# A nanobody against a bacterial DUF433 protein

The starting design was a nanobody seated against a largely helical face of a bacterial DUF433 domain-containing protein. Nothing was assayed; every structure and every effect on binding is a model's prediction.

Target sequence: MGEAIANLEHKYVTVGKDREAFIRGTRVKVKNLIIHYKSGMPIEEILEGFPNIAPAQLFDALSYYHDNQQEIEASIRRDDLKEIKKEFKLELQLDGTLKRR

Starting nanobody: EVQLVESGGGLVQAGGSLGLSCSASGLIASRAIFGWYRQAPGKQREFVARINPLGGTKYADTVKGRFTISRDNAKNTVYLQMNSLKPEDTAVYYCSSLYFGRVEYWGQGTLVTVSS

Predicted complex (target, then binder):
């Protein structure tokens, strides 16, 4: 009963063993929707880019994000760091320089 | 530090074509919305085109059918192909990005001059 009640707060979102949240019944990660939302993409454009996601599912993912904001943003930052490390290695090898801050 | 650097501007005859490039550094291109804006002397900066990370594009009515925005995420580069150019397209063209946290970045611009 308690676990079913907790799941009903975000009925379109399911969480796997690795704490990754997905849209229930799909392979779409909540954080992938959130990345676009936080980049400023209009809701309509997000839906166009994920044609198997209905508006109710997207808004539930946004609600889930705001309930779990610190965790989801930390996961996105970890993914960003991995991608930045790959880009630095490629740029170093091709031209011998690093992107600077 | 994020940097956007435009290139490809120059002088072109009306009816001609010109391709602009924008090289981005310090960001993950696959997570940015990129745009092109332009500013003619004495006028307000105006929207030209944008491309989102999912491939969706938007264009100003004045350039639809003539301009094409595209991106190459592996090269961190955004392009603006401008065809059927008119004297009214003369402007400084700016590359922009909107990135995670809704942070805006701007390039320094590249001048396009279309002569009649």
């Amino acid at each position: 009963m308690g676990e079913a009640i907790a799941n009903l707060e975000h009925k379109y979102v399911t969480v796997g063993k690795d704490r990754e949240a997905f849209i229930r019944g799909t392979r779409v990660k909540v954080k992938n929707l959130i990345i676009h939302y936080k980049s400023g993409m209009p809701i309509e454009e997000i839906l166009e880019g994920f044609p198997n996601i209905a508006p109710a599912q997207l808004f539930d993912a946004l609600s889930y994000y705001h309930d779990n904001q610190q965790e989801i943003e930390a996961s996105i930052r970890r993914d960003d760091l991995k991608e930045i490390k790959k880009e630095f290695k490629l740029e170093l090898q091709l031209d011998g320089t690093l992107k600077r801050r | 530090e994020v940097q956007l650097v435009e290139s490809g501007g120059g002088l072109v005859q009306a009816g001609g074509s010109l391709g602009l490039s924008c090289s981005a550094s310090g960001l993950i291109a696959s997570r940015a919305i990129f745009g092109w804006y332009r500013q003619a002397p004495g006028k307000q900066r105006e929207f030209v085109a944008r491309i989102n990370p999912l491939g969706g594009t938007k264009y100003a009515d004045t350039v639809k059918g003539r301009f094409t925005i595209s991106r190459d995420n592996a090269k961190n580069t955004v392009y603006l192909q401008m065809n059927s150019l008119k004297p009214e397209d003369t402007a400084v063209y700016y590359c922009s990005s909107l990135y995670f946290g809704r942070v805006e970045y701007w390039g320094q611009g590249t001048l396009v001059t279309v002569s009649s």

Numbering is sequential along each chain, and residues belong to the binder unless identified as the target's. Of the three binding loops, CDR1 lay against target Ile35, Asp80 and Glu83. CDR2 covered a patch around target Met41 and made polar contacts with target Glu45, while CDR3 ran alongside target Lys38, backbone to backbone. Each round of swaps was made on, and compared with, the best design so far, called the reference.

## Round 1: R31F+I33L+L54E

Arg31 touched target Ile35 and formed a salt bridge with target Asp80. Ile33 met target Met41, and Leu54 lay among target His36, Met41, Gly49 and Phe50. From what the model says, the swaps likely diminished binding greatly. No reliable pose emerged, but putting a carboxylate in a mostly nonpolar patch was plausibly costly.

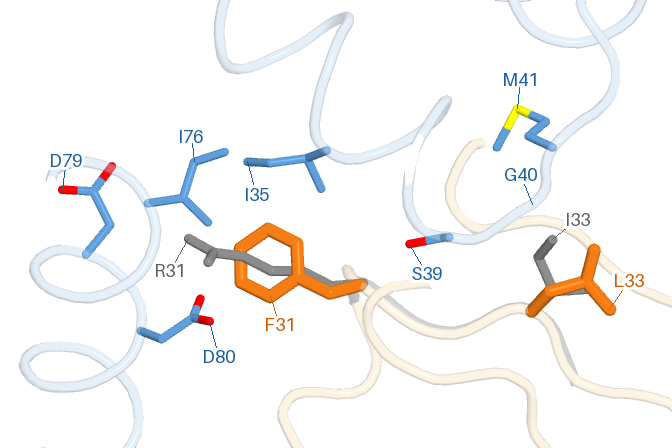
R31F+I33L overlaid on the earlier pose near target Ile35, Met41 and Asp80, with old side chains gray, new ones orange and target residues blue. In every panel, a dashed line is a polar contact in that particular model; the discussion ignores those that don't recur across predictions.

## Round 2: L98T+F100I+R102E

Leu98 rested on target Ser39 and Gly40, Phe100 met target Lys38 and Ile76, and Arg102 hydrogen-bonded to the target backbone at Tyr37 and Lys38. Computed against the reference, the outcome was negative for binding. The variant could not be placed with confidence; smaller side chains at 98 and 100 may have covered less surface.

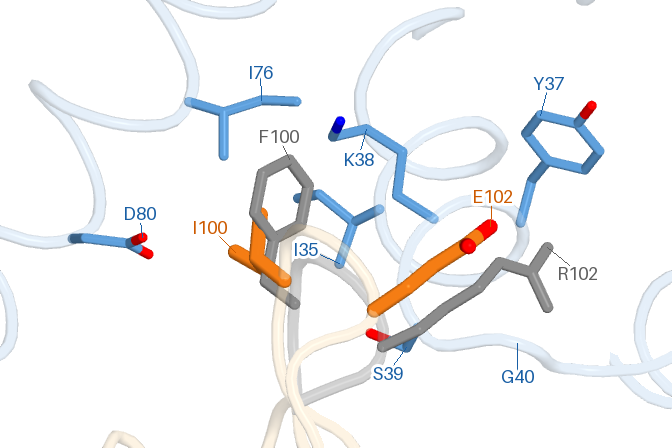
F100I+R102E beside target Tyr37, Lys38 and Ile76.

## Round 3: R31K+L54F+L98Q

Arg31 paired with target Asp80, Leu54 occupied the patch around target Met41, and Leu98 covered target Ser39 and Gly40. Per the model, the swaps probably boosted affinity, and this became the reference.

Lys31 kept the salt bridge, Phe54 kept leucine's neighbors, and Gln98 only grazed target Ser39. Elsewhere, Tyr99 gained packing and a hydrogen bond with target Asp80, Ile33 reached target Ser39, and Arg102 let go of target Tyr37 and Gly40. An aromatic ring may suit target His36 and Phe50, though no swap was isolated.

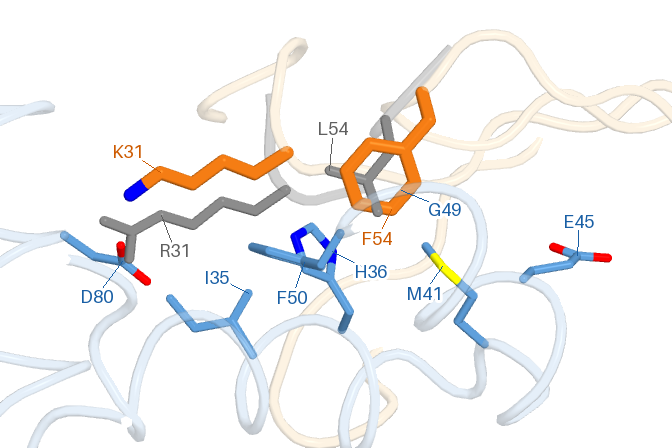
L54F+R31K with target His36, Met41, Phe50 and Asp80.

## Round 4: R50L+P53A+G101K

Arg50 formed a salt bridge with target Glu45, Pro53 sat against target His36 and Met41, and Gly101 brushed target Lys38. The model indicated that binding likely diminished sharply. The pose was uncertain, but leucine cannot form that bridge, and Lys101 may have been repelled by target Lys38.

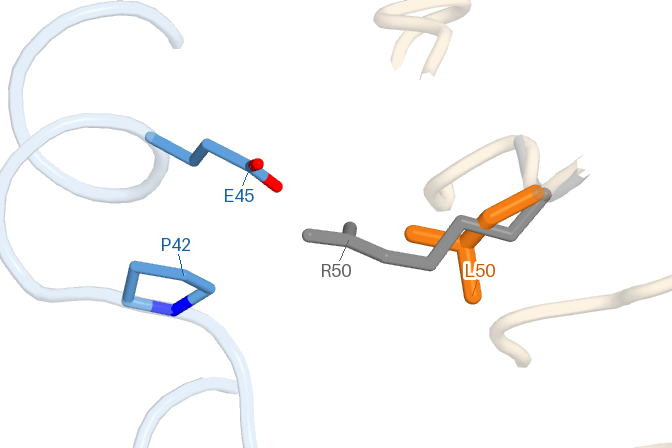
R50L overlaid on the earlier pose near target Pro42 and Glu45.

## Round 5: N52S+G101E+R102M

Asn52 touched target Met41 and hydrogen-bonded to target Glu45, while Gly101 and Arg102 skimmed target Lys38. The computed outcome against the reference was negative for binding. Glu101 and Met102 made backbone hydrogen bonds to target Lys38, and Glu101 paired with target Arg77 but approached target Glu73. That repulsion, and Ser52's faint hold on asparagine's partners, may have outweighed the gains.

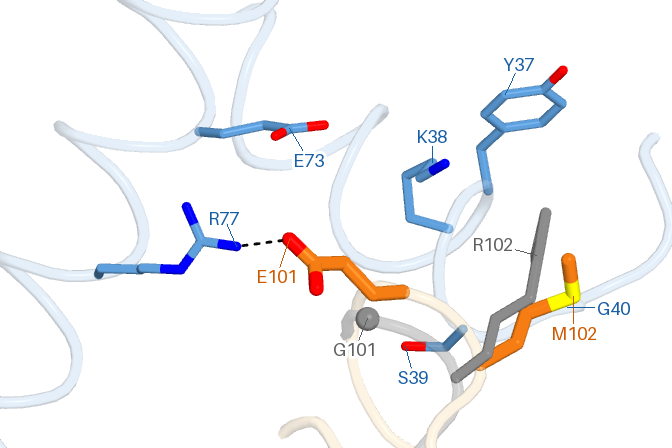
R102M+G101E with target Lys38, Glu73 and Arg77.

## Round 6: Q98R+Y99L+R102K

Tyr99 lay on target Ile35 and hydrogen-bonded to target Asp80; Gln98 and Arg102 lightly touched target Ser39 and Lys38, respectively. Per the model, the swaps probably lowered affinity greatly. No dependable structure resulted, though losing tyrosine's ring and hydroxyl is a plausible cause.

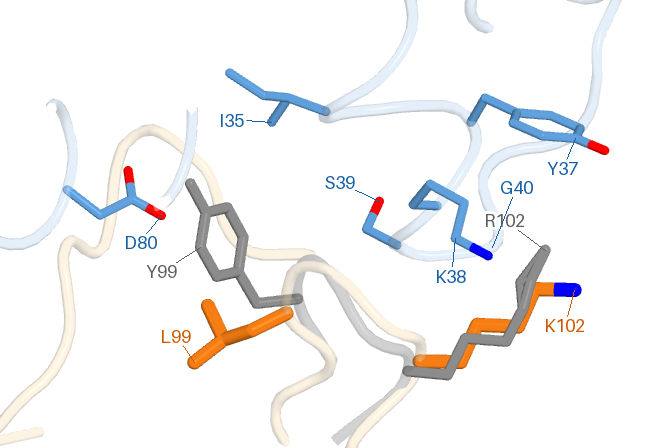
Y99L+R102K near target Ile35, Lys38 and Asp80.

## Round 7: R50P+P53D+Y99F

Arg50 held target Glu45, Pro53 met target His36 and Met41, and Tyr99 bonded to target Asp80. From what the model says, binding likely fell steeply. The placement was unresolved. Lost polar bonds, a new charge at 53 or backbone strain from Pro50 could each have contributed.

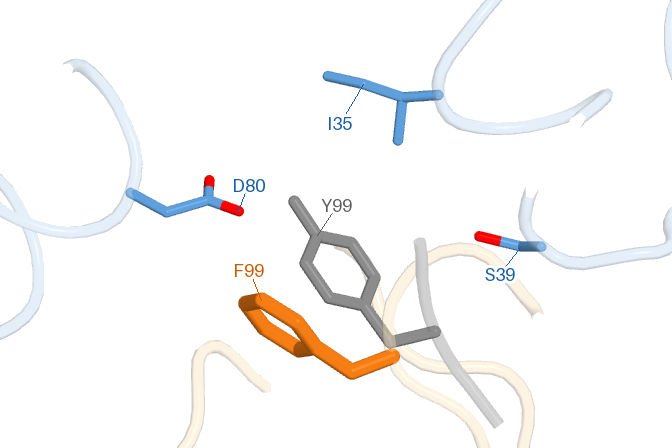
Y99F overlaid on the earlier pose near target Ile35, Ser39 and Asp80.

## Round 8: I28F+N52W+Y99R

Ile28 leaned on target Asp80 and Glu83, Asn52 engaged target Met41 and Glu45, and Tyr99 spanned target Ile35 and Asp80. Computed against the reference, the result was strongly negative for binding. The model found no convincing fit, perhaps because tryptophan overfilled asparagine's space.

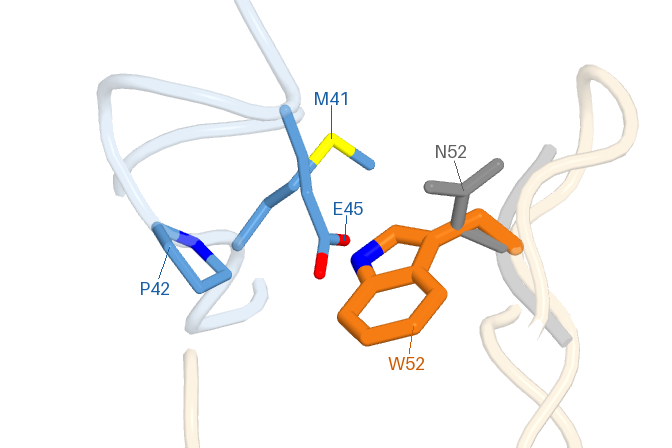
N52W overlaid on the earlier pose near target Met41, Pro42 and Glu45.

## Round 9: I28V+I33V+R102P

Ile28 touched target Asp80 and Glu83, Ile33 met target Ser39 and Met41, and Arg102 grazed target Lys38. Per the model, affinity probably did not change appreciably, and the reference stayed.

Val28 kept its partners, Val33 lost target Ser39, and Pro102 made no lasting contact. Lys31 traded its salt bridge for contact with target Ile35, Asn76 hydrogen-bonded to target Glu87, and Gln98 settled onto target Ser39. Gains and losses may have canceled.

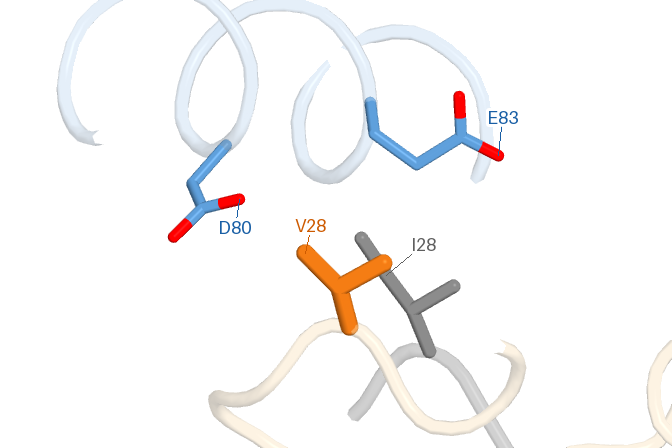
I28V beside target Asp80 and Glu83.

## Round 10: I28F+F54W+Y99G

Ile28 and Tyr99 both contacted target Asp80, and Phe54 filled the patch around target Met41. By the model's account, the swaps likely diminished binding greatly. The binder shifted: Phe28 reached target Ile76 and Trp54 added target Ile46, but Gly99 lost tyrosine's contacts, Lys31 its salt bridge and Phe100 its backbone bond to target Ser39. Added bulk and the missing tyrosine may together have unseated the loops.

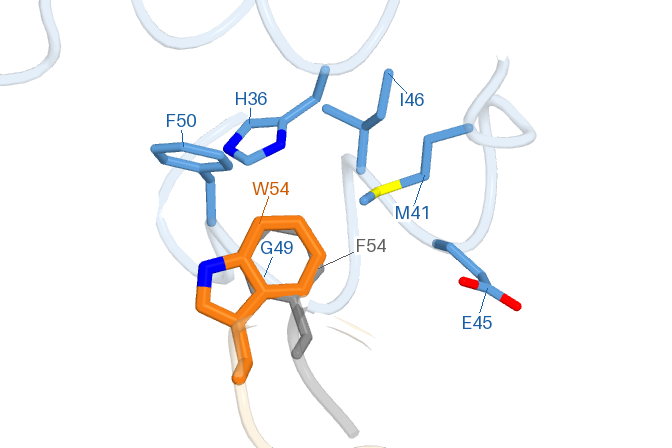
F54W among target His36, Met41, Ile46 and Phe50.

## Round 11: Q98Y+Y99I+F100Y

Gln98 skimmed target Ser39, Tyr99 engaged target Ile35 and Asp80, and Phe100 nestled among target Lys38, Glu73, Ile76 and Arg77. The computed effect on binding was strongly negative. The pose was unreliable, but isoleucine lacks tyrosine's hydroxyl, and an added hydroxyl at 100 may have lacked room.

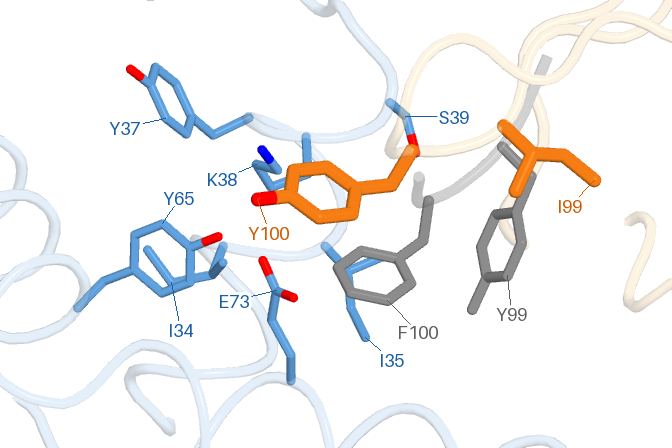
F100Y+Y99I overlaid on the earlier pose near target Ile35, Lys38 and Glu73.

## Round 12: G26I+R50L+N52H

Gly26 had no regular partner, whereas Arg50 and Asn52 both bonded to target Glu45. Per the model, affinity probably dropped far below that of the reference. No trustworthy pose was found, as with the earlier replacements of Arg50, which suggests that its salt bridge mattered.

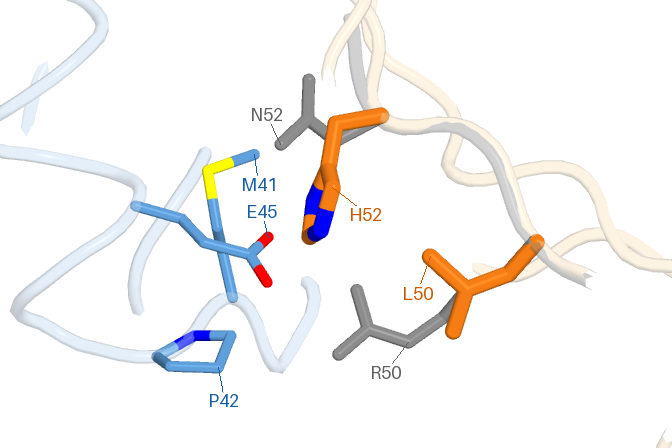
N52H+R50L overlaid on the earlier pose near target Met41 and Glu45.

## Round 13: F54S+F100V

Phe54 covered the patch around target Met41, and Phe100 the site between target Lys38 and Ile76. From what the model says, the pair likely weakened binding severely. The complex could not be modeled with confidence; removing both rings presumably gave up much buried surface.

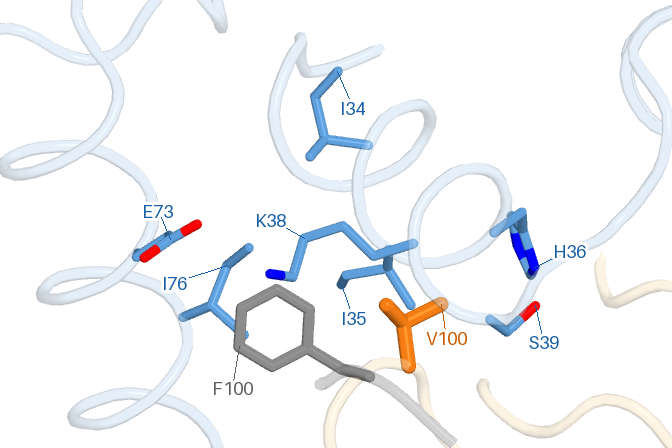
F100V near target Lys38, Glu73 and Ile76.

## Round 14: A29F+G101Q

Ala29 made no stable contact, and Gly101 brushed target Lys38. Computed against the reference, the outcome was positive for binding, and both swaps were carried forward. Gln101 formed a backbone-to-backbone hydrogen bond with target Lys38, Phe29 found no partner, and Lys31 lost its salt bridge. Replacing flexible glycine may have steadied CDR3, although Phe29 could have acted indirectly.

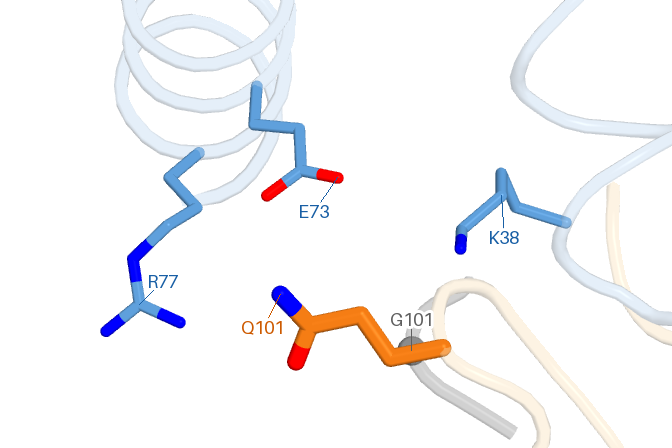
G101Q with target Lys38, Glu73 and Arg77.

## Round 15: P53S+F54L

Pro53 and Phe54 shared target His36 and Met41, and Phe54 also reached target Gly49 and Phe50. Per the model, the swaps probably lowered affinity greatly. Ser53 hydrogen-bonded to target His36, but neither new residue rested on target Met41. Leu54 had done so beside proline in the starting design, so the two positions seem to work together.

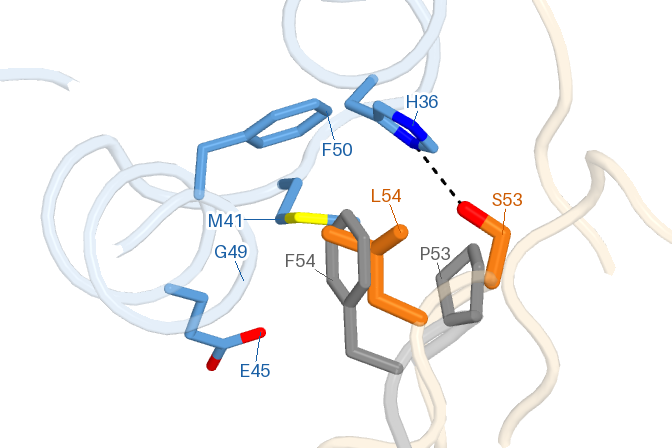
F54L+P53S near target His36, Met41 and Phe50.

## Round 16: A32S+F34M+R102S

Ala32 and Phe34 had no lasting target contact, while Arg102 bonded backbone to backbone with target Lys38. The model indicated that the swaps likely enhanced binding, making this the reference. None of the new residues held the target, and Gln101 exchanged its backbone bond to target Lys38 for packing. These contacts do not explain the gain.

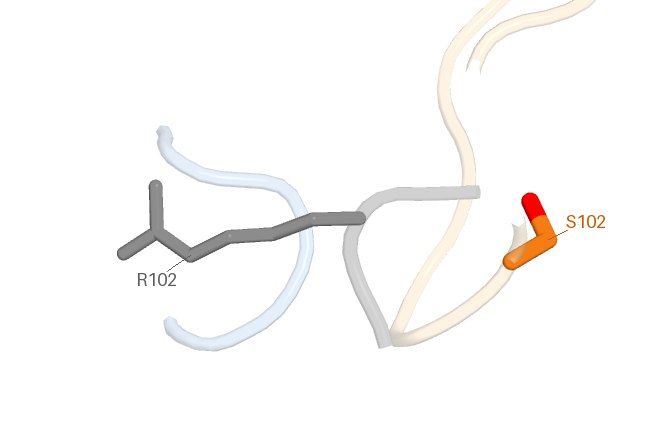
R102S, with the earlier binder overlaid on the new pose.

## Round 17: I33V+F100W

Ile33 touched target Ser39 and Met41, and Phe100 lay among target Lys38, Glu73 and Ile76. The computed outcome was strongly negative for binding. Trp100 added target Ile35, but Val33 lost target Ser39, Pro53 lost target Met41, and Gln101 stopped packing against target Lys38. Since I33V was tolerated in round 9, albeit in different company, the larger ring is the likelier cause.

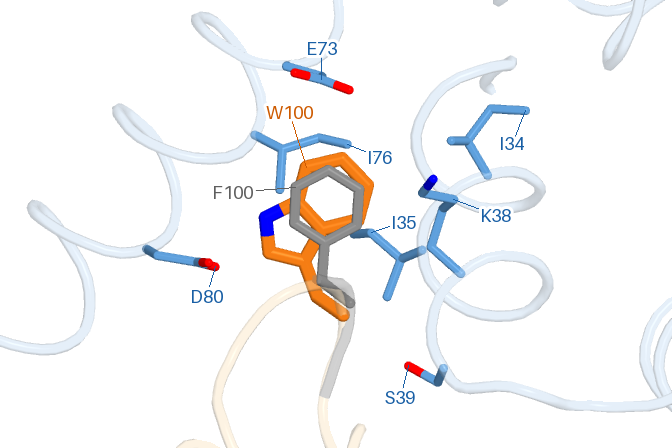
F100W among target Ile35, Lys38, Glu73 and Ile76.

## Round 18: G26F+L27I+I28G

Gly26 lacked a partner, Leu27 grazed target Glu87, and Ile28 rested on target Asp80 and Glu83. Per the model, the swaps probably lowered affinity. Ile27 settled against target Glu83, Ile84 and Glu87, while Phe26 and Gly28 made no stable contact. The new packing apparently did not replace that of Ile28.

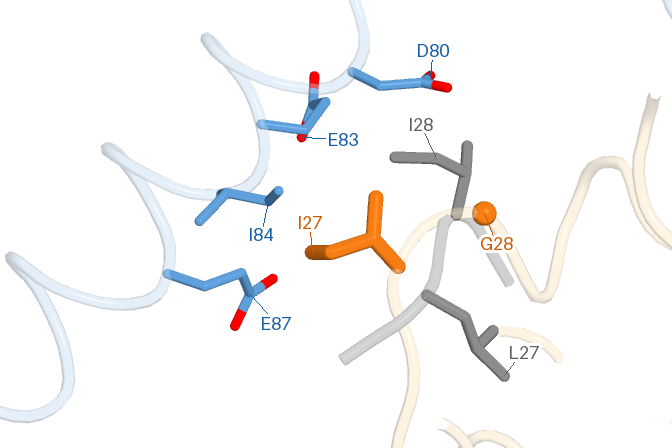
L27I+I28G beside target Asp80, Glu83, Ile84 and Glu87.

## The final design

The best design came from round 16 and carried A29F+R31K+A32S+F34M+L54F+L98Q+G101Q+R102S. Its predicted binding was far better than that of the start, and its interface was modeled with confidence.

Final nanobody: EVQLVESGGGLVQAGGSLGLSCSASGLIFSKSIMGWYRQAPGKQREFVARINPFGGTKYADTVKGRFTISRDNAKNTVYLQMNSLKPEDTAVYYCSSQYFQSVEYWGQGTLVTVSS

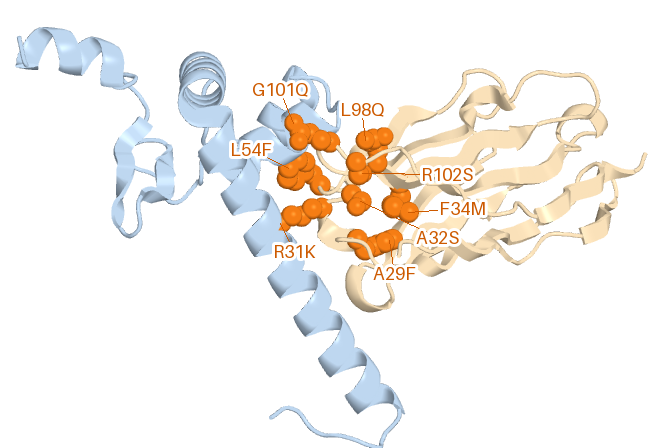
The final complex, with the target pale blue, the binder pale orange and side chains that differ from the start as orange spheres.

## What this target wants from a binder

In CDR2, the predictions favor a positive Arg50 and a compact, hydrogen-bonding Asn52 facing target Glu45, with Pro53 and Phe54 covering target His36 and Met41. In CDR3, they favor Tyr99 bonded to target Asp80, Phe100 between target Lys38 and Ile76, and a neutral, polar Gln101, which in the final complex hydrogen-bonded to target Glu73. Branched nonpolar side chains suit positions 28 and 33, whereas the salt bridge from 31 and the arginine at 102 appeared dispensable.

The predictions disfavor charged or small polar residues at 53 and 54, loss of Arg50 or Tyr99, and smaller side chains at 100. Variants with tryptophan at 54 or 100 reached further at that site but lost contacts elsewhere. Because every round combined swaps, each of these preferences remains an inference.